Fitting a nanobody to an acidic site on MazG

A surface crowded with carboxylates is difficult to cover, because charged groups that lose their water need new polar partners. The site considered here, on the bacterial nucleotide pyrophosphohydrolase MazG, posed this problem with helices rich in glutamate and aspartate, mixed with nonpolar and basic residues and bordered by a loop.

Target sequence: MAQLPEKPTLSDLQSYVAAVCQERGWTKDSPSEKFVLFIEEVGELAKAMRNAAGLYEEKAKQRDIDLEEEFADVLSYILDLANTFNIDLEKAFRAKEQVNETRVWE

Starting nanobody sequence: QVQLVESGGGLVQAGGSLRLSCAASGITERLLLMAWYRQDPGKQRALVARITFLGFTYYDDSVKGRFTISRDNAKNTVHLQMNSLKPEDTAVYYCNAYRGIISPQYWGQGTQVTVSS

Folding the sequences together gives this model.
């Protein structure tokens, strides 16, 4: 069983998702199939966000738990997609941040 | 609680057909993936076929062209149409479902399929 460290790095999260996908036999999906599943989960997150905006206090706590779970699910698909393309997310983010530091924003 | 209940197993002669069904009850969330696994005596469960909520399918090479997986999202059911059955297809077949990558798995109790020569 794949294990997640107590305070995981982004690399730890990528490795964890890769191990779970291997254990469950999900390494055979095409990138296009993975992307469609990711978009569907983004839709679920959008629904959870809409529900969080306008309900009573008791229902608001249940909606917060649902929202947290949807954020985790969406993140897991981003990690899986990055793994599919062999992208190190931390390095990619740092490289992008370094390019932005030299830009003129208007 | 989510429960998966299989049906449709049984005894059939080689070359025959069976249709397995699995109904999920107690659903409070969308089941993104539904699948059929089989277990031969003394071996680990092996994936036979999988279908996503949007209808994308996967088949083990040994069953391609003979088995068809389908699902009815409104009823939260998944089916496995098994045609041209061979004695090698004899196993306990299990229904399996997930919500997503890091979600708990759900398993049925299994249904016996026996294919006689």
């Amino acid at each position: 069983m794949a294990q997640l460290p107590e305070k995981p790095t982004l690399s730890d999260l990528q490795s964890y998702v890769a191990a779970v996908c291997q254990e469950r036999g999900w390494t055979k999906d095409s990138p296009s199939e993975k992307f469609v599943l990711f978009i569907e989960e983004v839709g679920e997150l959008a629904k959870a966000m809409r529900n969080a905006a306008g309900l009573y206090e008791e229902k608001a706590k249940q909606r917060d738990i649902d929202l947290e779970e949807e954020f985790a699910d969406v993140l897991s698909y981003i990690l899986d997609l990055a793994n599919t393309f062999n992208i190190d997310l931390e390095k990619a983010f740092r490289a992008k941040e370094q390019v932005n530091e030299t830009r003129v924003w208007e | 609680q989510v429960q998966l209940v299989e049906s449709g197993g049984g005894l059939v002669q080689a070359g025959g057909s069976l249709r397995l069904s699995c109904a999920a009850s107690g659903i409070t969330e969308r089941l993104l993936l539904m699948a059929w696994y089989r277990q031969d005596p003394g071996k680990q469960r092996a994936l036979v076929a999988r279908i996503t909520f949007l209808g994308f399918t996967y088949y083990d090479d040994s069953v391609k062209g003979r088995f068809t997986i389908s699902r009815d999202n409104a009823k939260n059911t998944v089916h496995l149409q098994m045609n041209s059955l061979k004695p090698e297809d004899t196993a306990v077949y299990y229904c399996n479902a997930y919500r997503g990558i890091i979600s708990p798995q759900y398993w049925g109790q299994g249904t016996q399929v026996t294919v006689s020569s």

All structures were predicted, and the effect of each substitution was judged from the computed interface, not from an experiment. Residues are numbered sequentially along each chain, not by an antibody scheme.

The first step, Arg99Pro in the binder's CDR3, was predicted to bind worse. Arginine had formed salt bridges with target Glu41, Glu70 and Asp73, whereas the proline variant could not be placed reliably. Lost charge and a constrained backbone were both plausible causes. The starting design remained the running best, the basis of each step until something surpassed it.

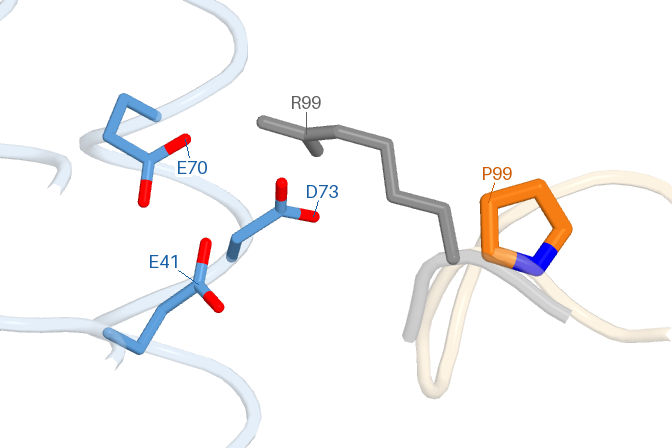
Arg99Pro, with the old side chain in gray, the new one in orange, and target Glu41, Glu70 and Asp73 in blue. Each close-up shows one of several predicted models, with close polar atoms joined by dashes; the text follows the consensus of the predictions, so the two can differ.

Leu54Phe/Phe56Asn/Tyr98Phe was favored by the calculation and became the running best. In a shifted pose, CDR2 position 54 left target Glu40 to lie against the helix at Glu33, Val36 and Leu37. Position 56 gave up target Val36, instead meeting Lys28 and hydrogen bonding to Asp29, while CDR3 position 98 moved from target Trp26 to Arg24. A ring on the helix and an amide on the polar loop may have helped offset binder Arg50's lost salt bridge to target Asp29.

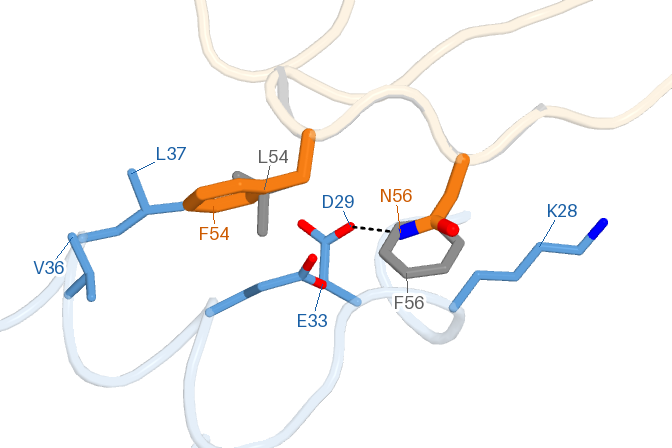
Leu54Phe and Phe56Asn near target Lys28, Asp29, Glu33, Val36 and Leu37, with the old binder laid onto the new pose.

Leu33Tyr/Phe54Arg/Thr57Asp was expected to give a weaker binder. As the pose moved, binder position 33 traded target Arg24 for Trp26, and Arg54 kept only Val36 of the ring's target contacts. Position 57 lost its backbone hydrogen bond to target Lys28. A looser CDR2 was a possible explanation.

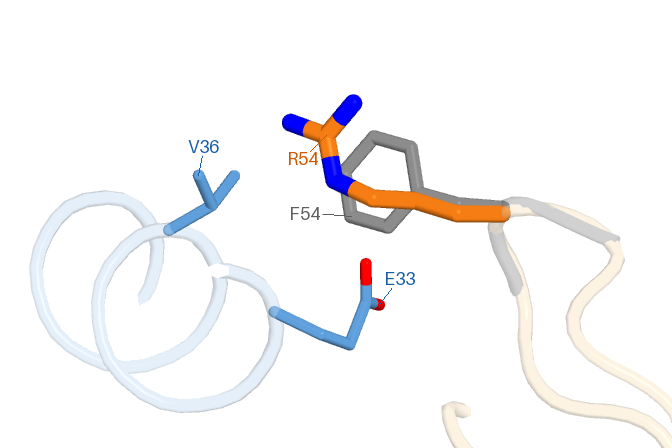
Phe54Arg beside target Glu33 and Val36, with the old binder superimposed on the new pose.

Leu33Ala/Phe54Leu/Asn56Phe was predicted to be harmless but offered no gain, and was not kept. The small alanine only grazed target Trp26, and Leu54 touched just target Leu37. In the altered pose, however, Phe56 took over target Glu33, Val36 and Leu37, so one ring may have compensated for the other.

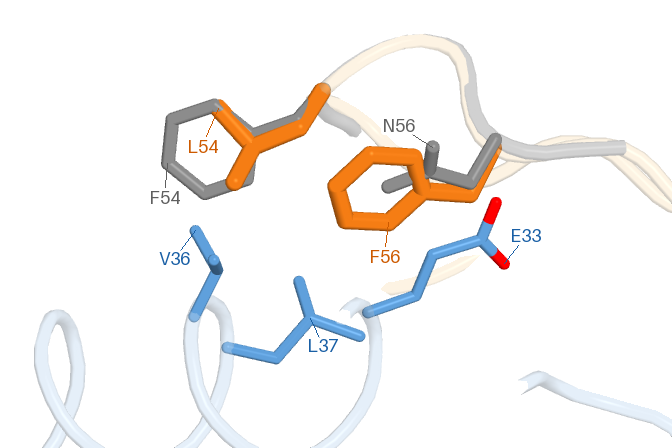
Asn56Phe and Phe54Leu near target Glu33, Val36 and Leu37, with the old binder overlaid on the new pose.

Glu29Ile/Phe54Leu/Asn56Phe was disfavored. It removed a CDR1 charge lying near target Glu44 and Glu70, but isoleucine found no lasting partner. The binder shifted, placing Leu54 on target Glu40 and Phe56 on target Val36, while its Arg30 lost a salt bridge to target Glu40 and approached Lys47. These changes may have outweighed any relief from repulsion.

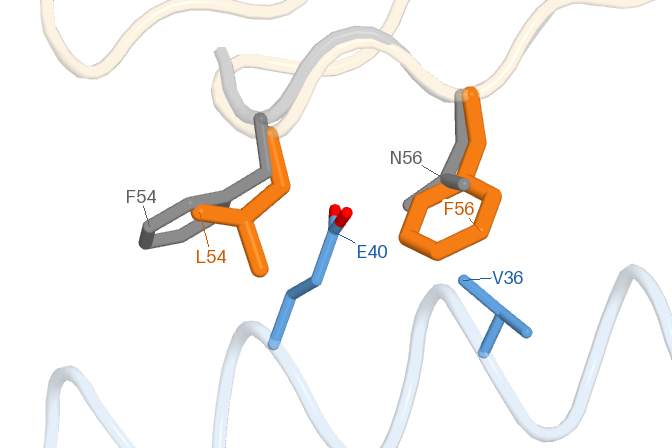
Phe54Leu and Asn56Phe near target Val36 and Glu40, with the old binder laid onto the new pose.

The next step, Gln105Asp, was predicted to be helpful and was carried forward. This CDR3 glutamine had made no consistent contact, whereas aspartate formed a salt bridge with target Arg24. The backbone of binder Gly100 also gained a hydrogen bond to that arginine. Even on an acidic target, a negative charge apparently paid off when its immediate neighbor was basic.

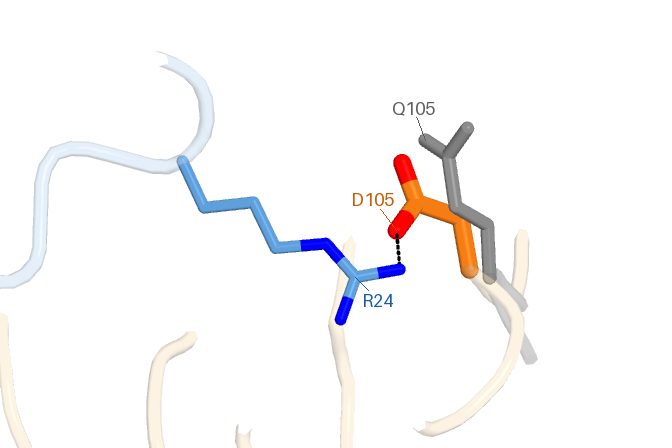
Gln105Asp beside target Arg24.

Ile102Leu in CDR3 was predicted to bind worse. Both isomers rested against target Ala72 and Ser76. Elsewhere, binder Ile101 gained contact with target Cys21 and binder Thr52 lost target Trp26, an exchange that did not clearly explain the result.

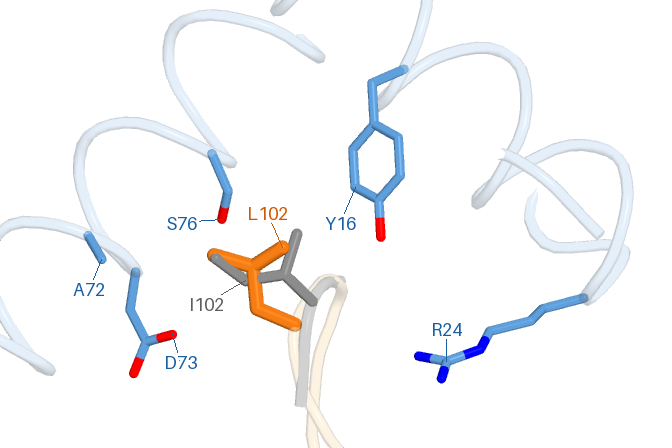
Ile102Leu among target Tyr16, Arg24, Ala72, Asp73 and Ser76.

Leu33Met in CDR1 was expected to give a stronger binder and joined the running best. Both side chains lay against target Trp26, so no new contact accounted for the gain. Flexible, unbranched methionine may simply have fitted the indole ring better.

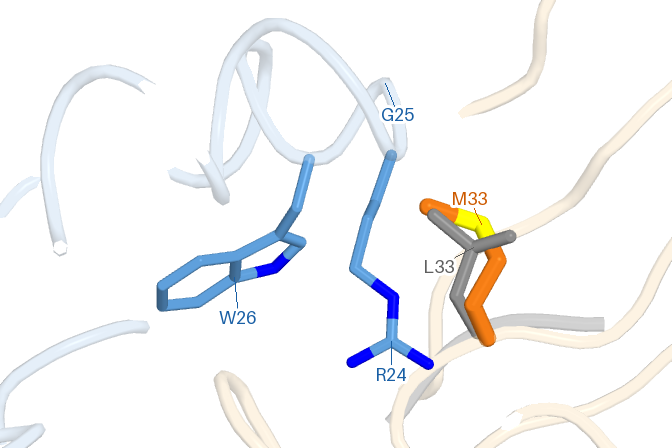
Leu33Met near target Arg24, Gly25 and Trp26.

Ile102Leu, tried with Met33 now present, was again disfavored. Contact with target Ala72 and Ser76 persisted, but the repeated result suggested that isoleucine's branching close to the backbone suited this position.

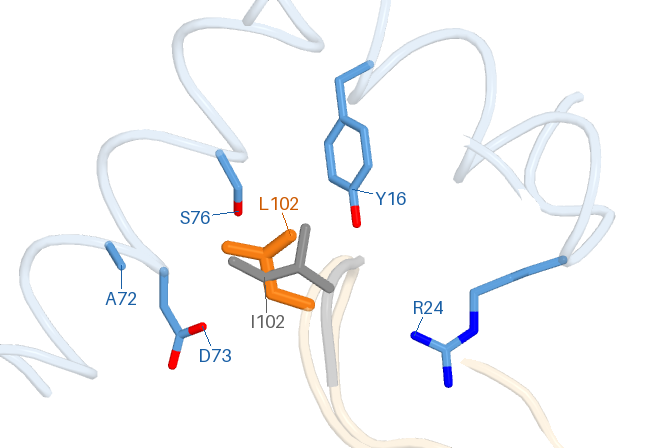
Ile102Leu with target Tyr16, Arg24, Ala72, Asp73 and Ser76.

Phe54Leu alone was predicted to be harmful. Leucine retained target Glu33 and Leu37 but no longer reached Val36, and binder Thr52 and Thr57 lost their hydrogen bonds to the target loop. The larger ring probably both covered the helix and held its CDR2 neighbors in place.

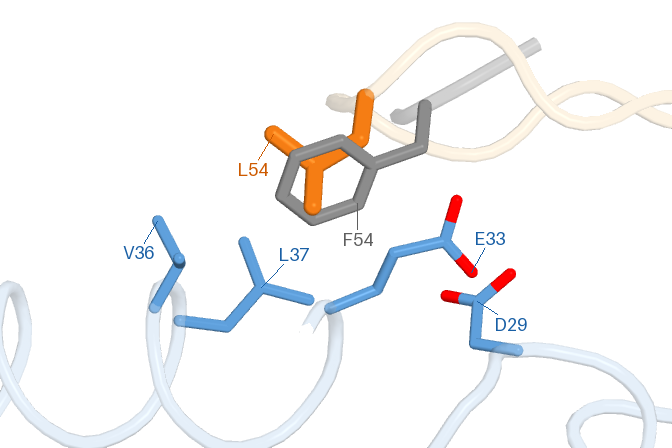
Phe54Leu near target Asp29, Glu33, Val36 and Leu37.

Phe53Met/Asn56Asp/Thr57Ser was predicted to bind far worse. Met53 settled against target Leu37 and Asp56 formed a salt bridge with target Lys28, but position 57 lost its backbone bond to that lysine. The hydrogen bonds from position 56 to target Asp29 and Glu33 also vanished. Unlike asparagine, charged aspartate has no side-chain donor for carboxylates, which may have contributed.

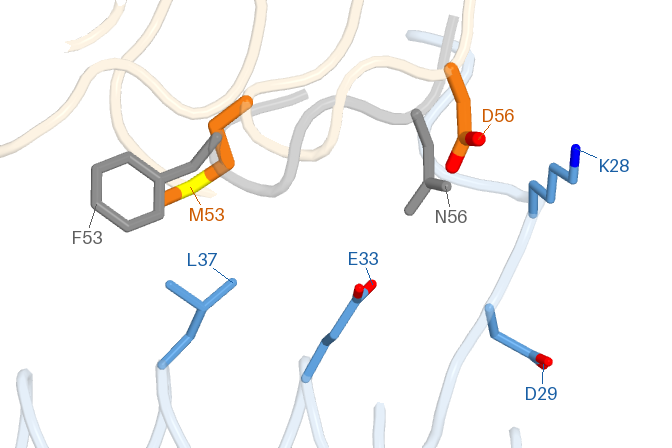
Asn56Asp and Phe53Met near target Lys28, Asp29, Glu33 and Leu37.

The calculation disfavored Asn56Thr. Threonine still hydrogen bonded to target Asp29 but missed Glu33 and Lys28, and binder Thr57 lost its backbone bond. Asparagine's longer reach seemed better suited to bridging the two acids.

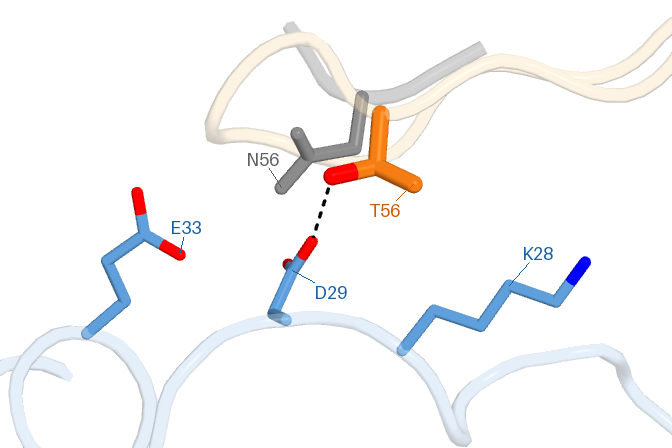
Asn56Thr beside target Lys28, Asp29 and Glu33.

Leu32Tyr/Phe53Tyr/Pro104Gly was expected to give a much weaker binder. Tyr32 added contacts with target Asp29 and Leu37, but positions 53 and 104 lost their light touch on the target. Hydrogen bonds from binder Asn56 to target Glu33 and from binder Ser103 to target Arg24 also disappeared. Glycine may have loosened CDR3, although its effect was not isolated.

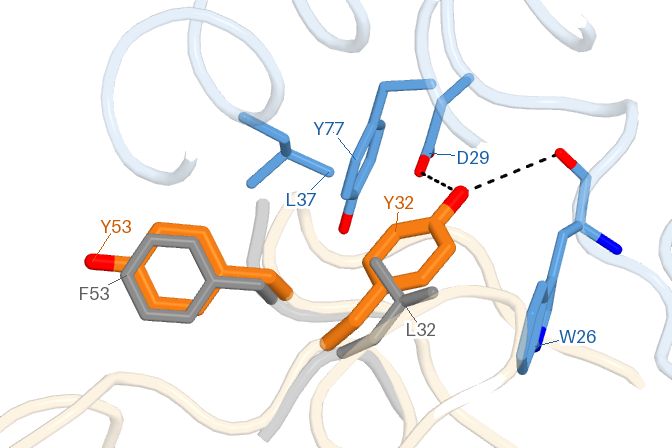
Leu32Tyr and Phe53Tyr near target Trp26, Asp29, Leu37 and Tyr77.

Phe98Tyr, which restored the starting residue, was strongly disfavored. Either ring lay against target Arg24, so the contacts left the result unexplained. The added hydroxyl may have been costly to accommodate without a good hydrogen-bonding partner.

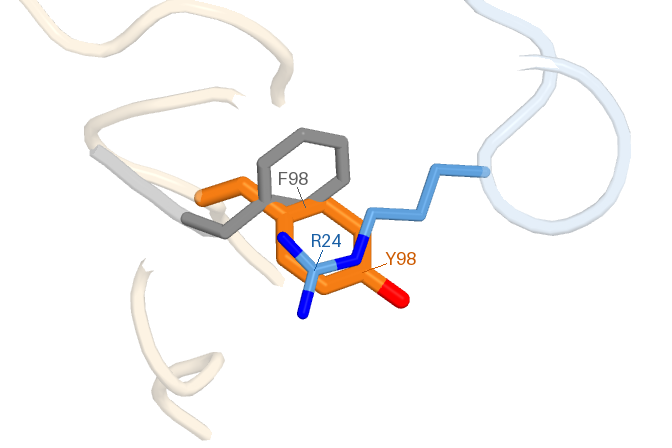
Phe98Tyr beside target Arg24.

Thr28Ser/Phe54Leu/Asn56Phe was predicted to be very harmful. The pose shifted and Ser28 merely brushed target Arg63. Leu54 and Phe56 shared target Val36 and Leu37, and the hydrogen bonds of position 56 were gone. The same CDR2 pair had been tolerated alongside Leu33Ala, so its effect may have depended on the surrounding sequence.

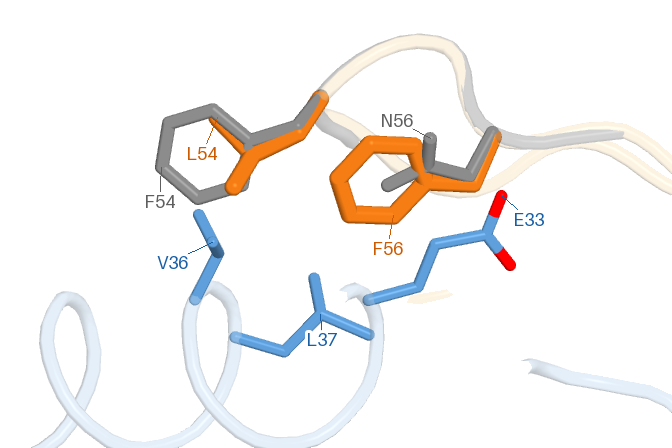
Asn56Phe and Phe54Leu near target Glu33, Val36 and Leu37, with the old binder superimposed on the new pose.

Phe54Arg/Arg99Lys/Gly100Gln was predicted to bind much worse. Arg54 touched only target Glu33, and Lys99, although still positive, did not maintain the salt bridges to target Glu41 and Asp73. New hydrogen bonds from Gln100 to target Glu41 and Tyr77 apparently could not make up for these losses.

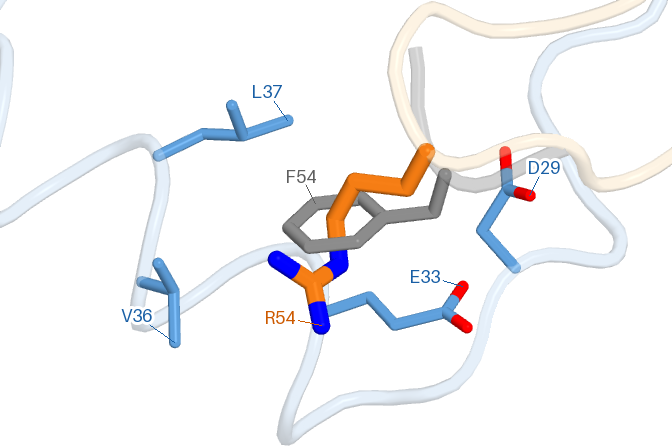
Phe54Arg near target Asp29, Glu33, Val36 and Leu37.

The calculation strongly disfavored Phe98Ile. Isoleucine still touched target Arg24, though binder Asn56 lost its bond to target Glu33. Taken with the tyrosine result, this suggested a preference for a flat ring without a hydroxyl beside the arginine.

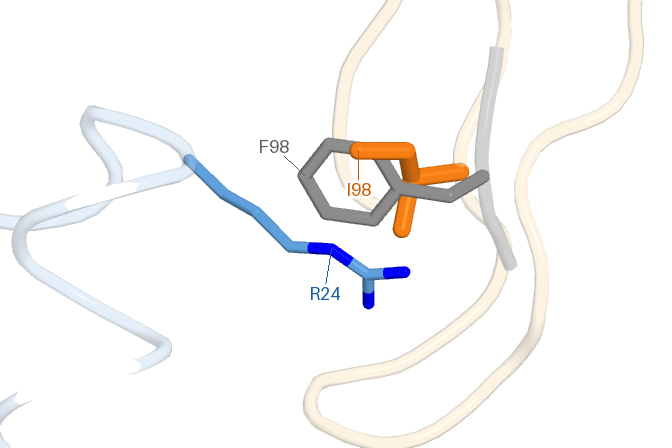
Phe98Ile beside target Arg24.

Arg30Glu/Asn56Tyr/Phe98Tyr was expected to give a far weaker binder. Arg30 in CDR1 had formed salt bridges with target Glu40 and Glu41, and hydrogen bonds with target Tyr77 and the Leu37 backbone. Glutamate replaced this network with a like charge near Glu40, while Tyr56 kept the hydrogen bond to target Glu33 but not Asp29. Charge reversal probably hurt, but Phe98Tyr had been strongly disfavored by itself.

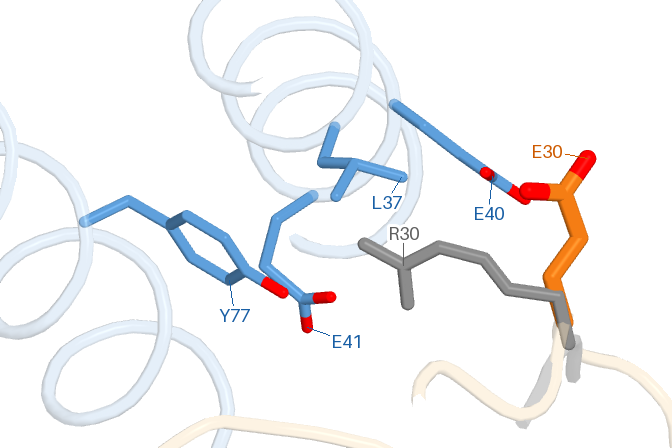
Arg30Glu near target Leu37, Glu40, Glu41 and Tyr77.

Phe53Ile in CDR2 was predicted to bind worse. Isoleucine made fuller contact with target Leu37, but binder Thr52, Asn56 and Arg99 lost their respective contacts with target Trp26, Lys28 and Glu41. Closer packing in one place seemed to disturb the fit elsewhere.

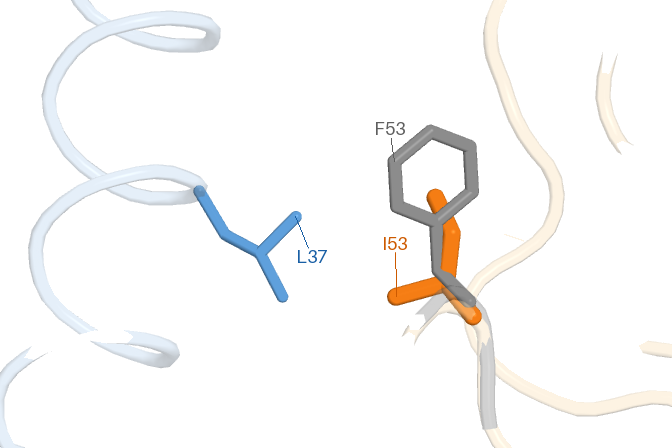
Phe53Ile beside target Leu37.

The best design overall carried Leu33Met/Leu54Phe/Phe56Asn/Tyr98Phe/Gln105Asp. It was predicted to bind far better than the starting nanobody, with moderate confidence in the modelled interface.

Final sequence: QVQLVESGGGLVQAGGSLRLSCAASGITERLLMMAWYRQDPGKQRALVARITFFGNTYYDDSVKGRFTISRDNAKNTVHLQMNSLKPEDTAVYYCNAFRGIISPDYWGQGTQVTVSS

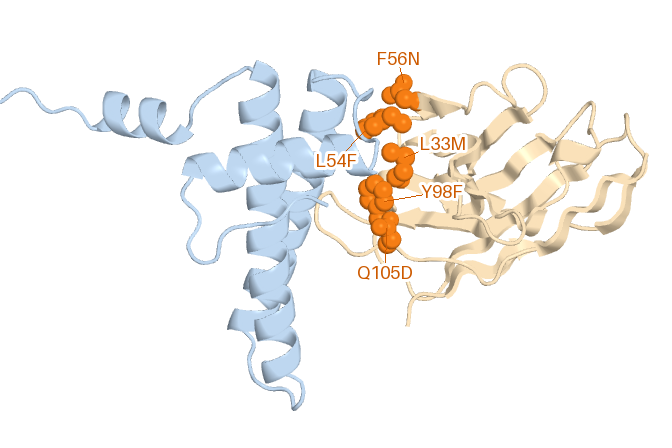
The final complex, with the target in pale blue, the binder in pale orange and side chains that differ from the start as orange spheres.

The predictions favored a binder that matched each part of the site locally. Arginines at binder positions 30 and 99 met the clustered acids, with Ile101 and Ile102 providing nonpolar packing nearby. Target Arg24 was best served by phenylalanine at 98, aspartate at 105 and hydrogen bonds from the CDR3 backbone, and target Trp26 by methionine at 33. In CDR2, the preferred pairing was phenylalanine at 54 against the helix and asparagine at 56 between two carboxylates.

The calculations disfavored variants that replaced either arginine or gained a local contact while losing established hydrogen bonds and salt bridges. They also argued against assuming that similar residues were interchangeable, since leucine at 102 and especially tyrosine at 98 lowered predicted binding while touching the same target residues.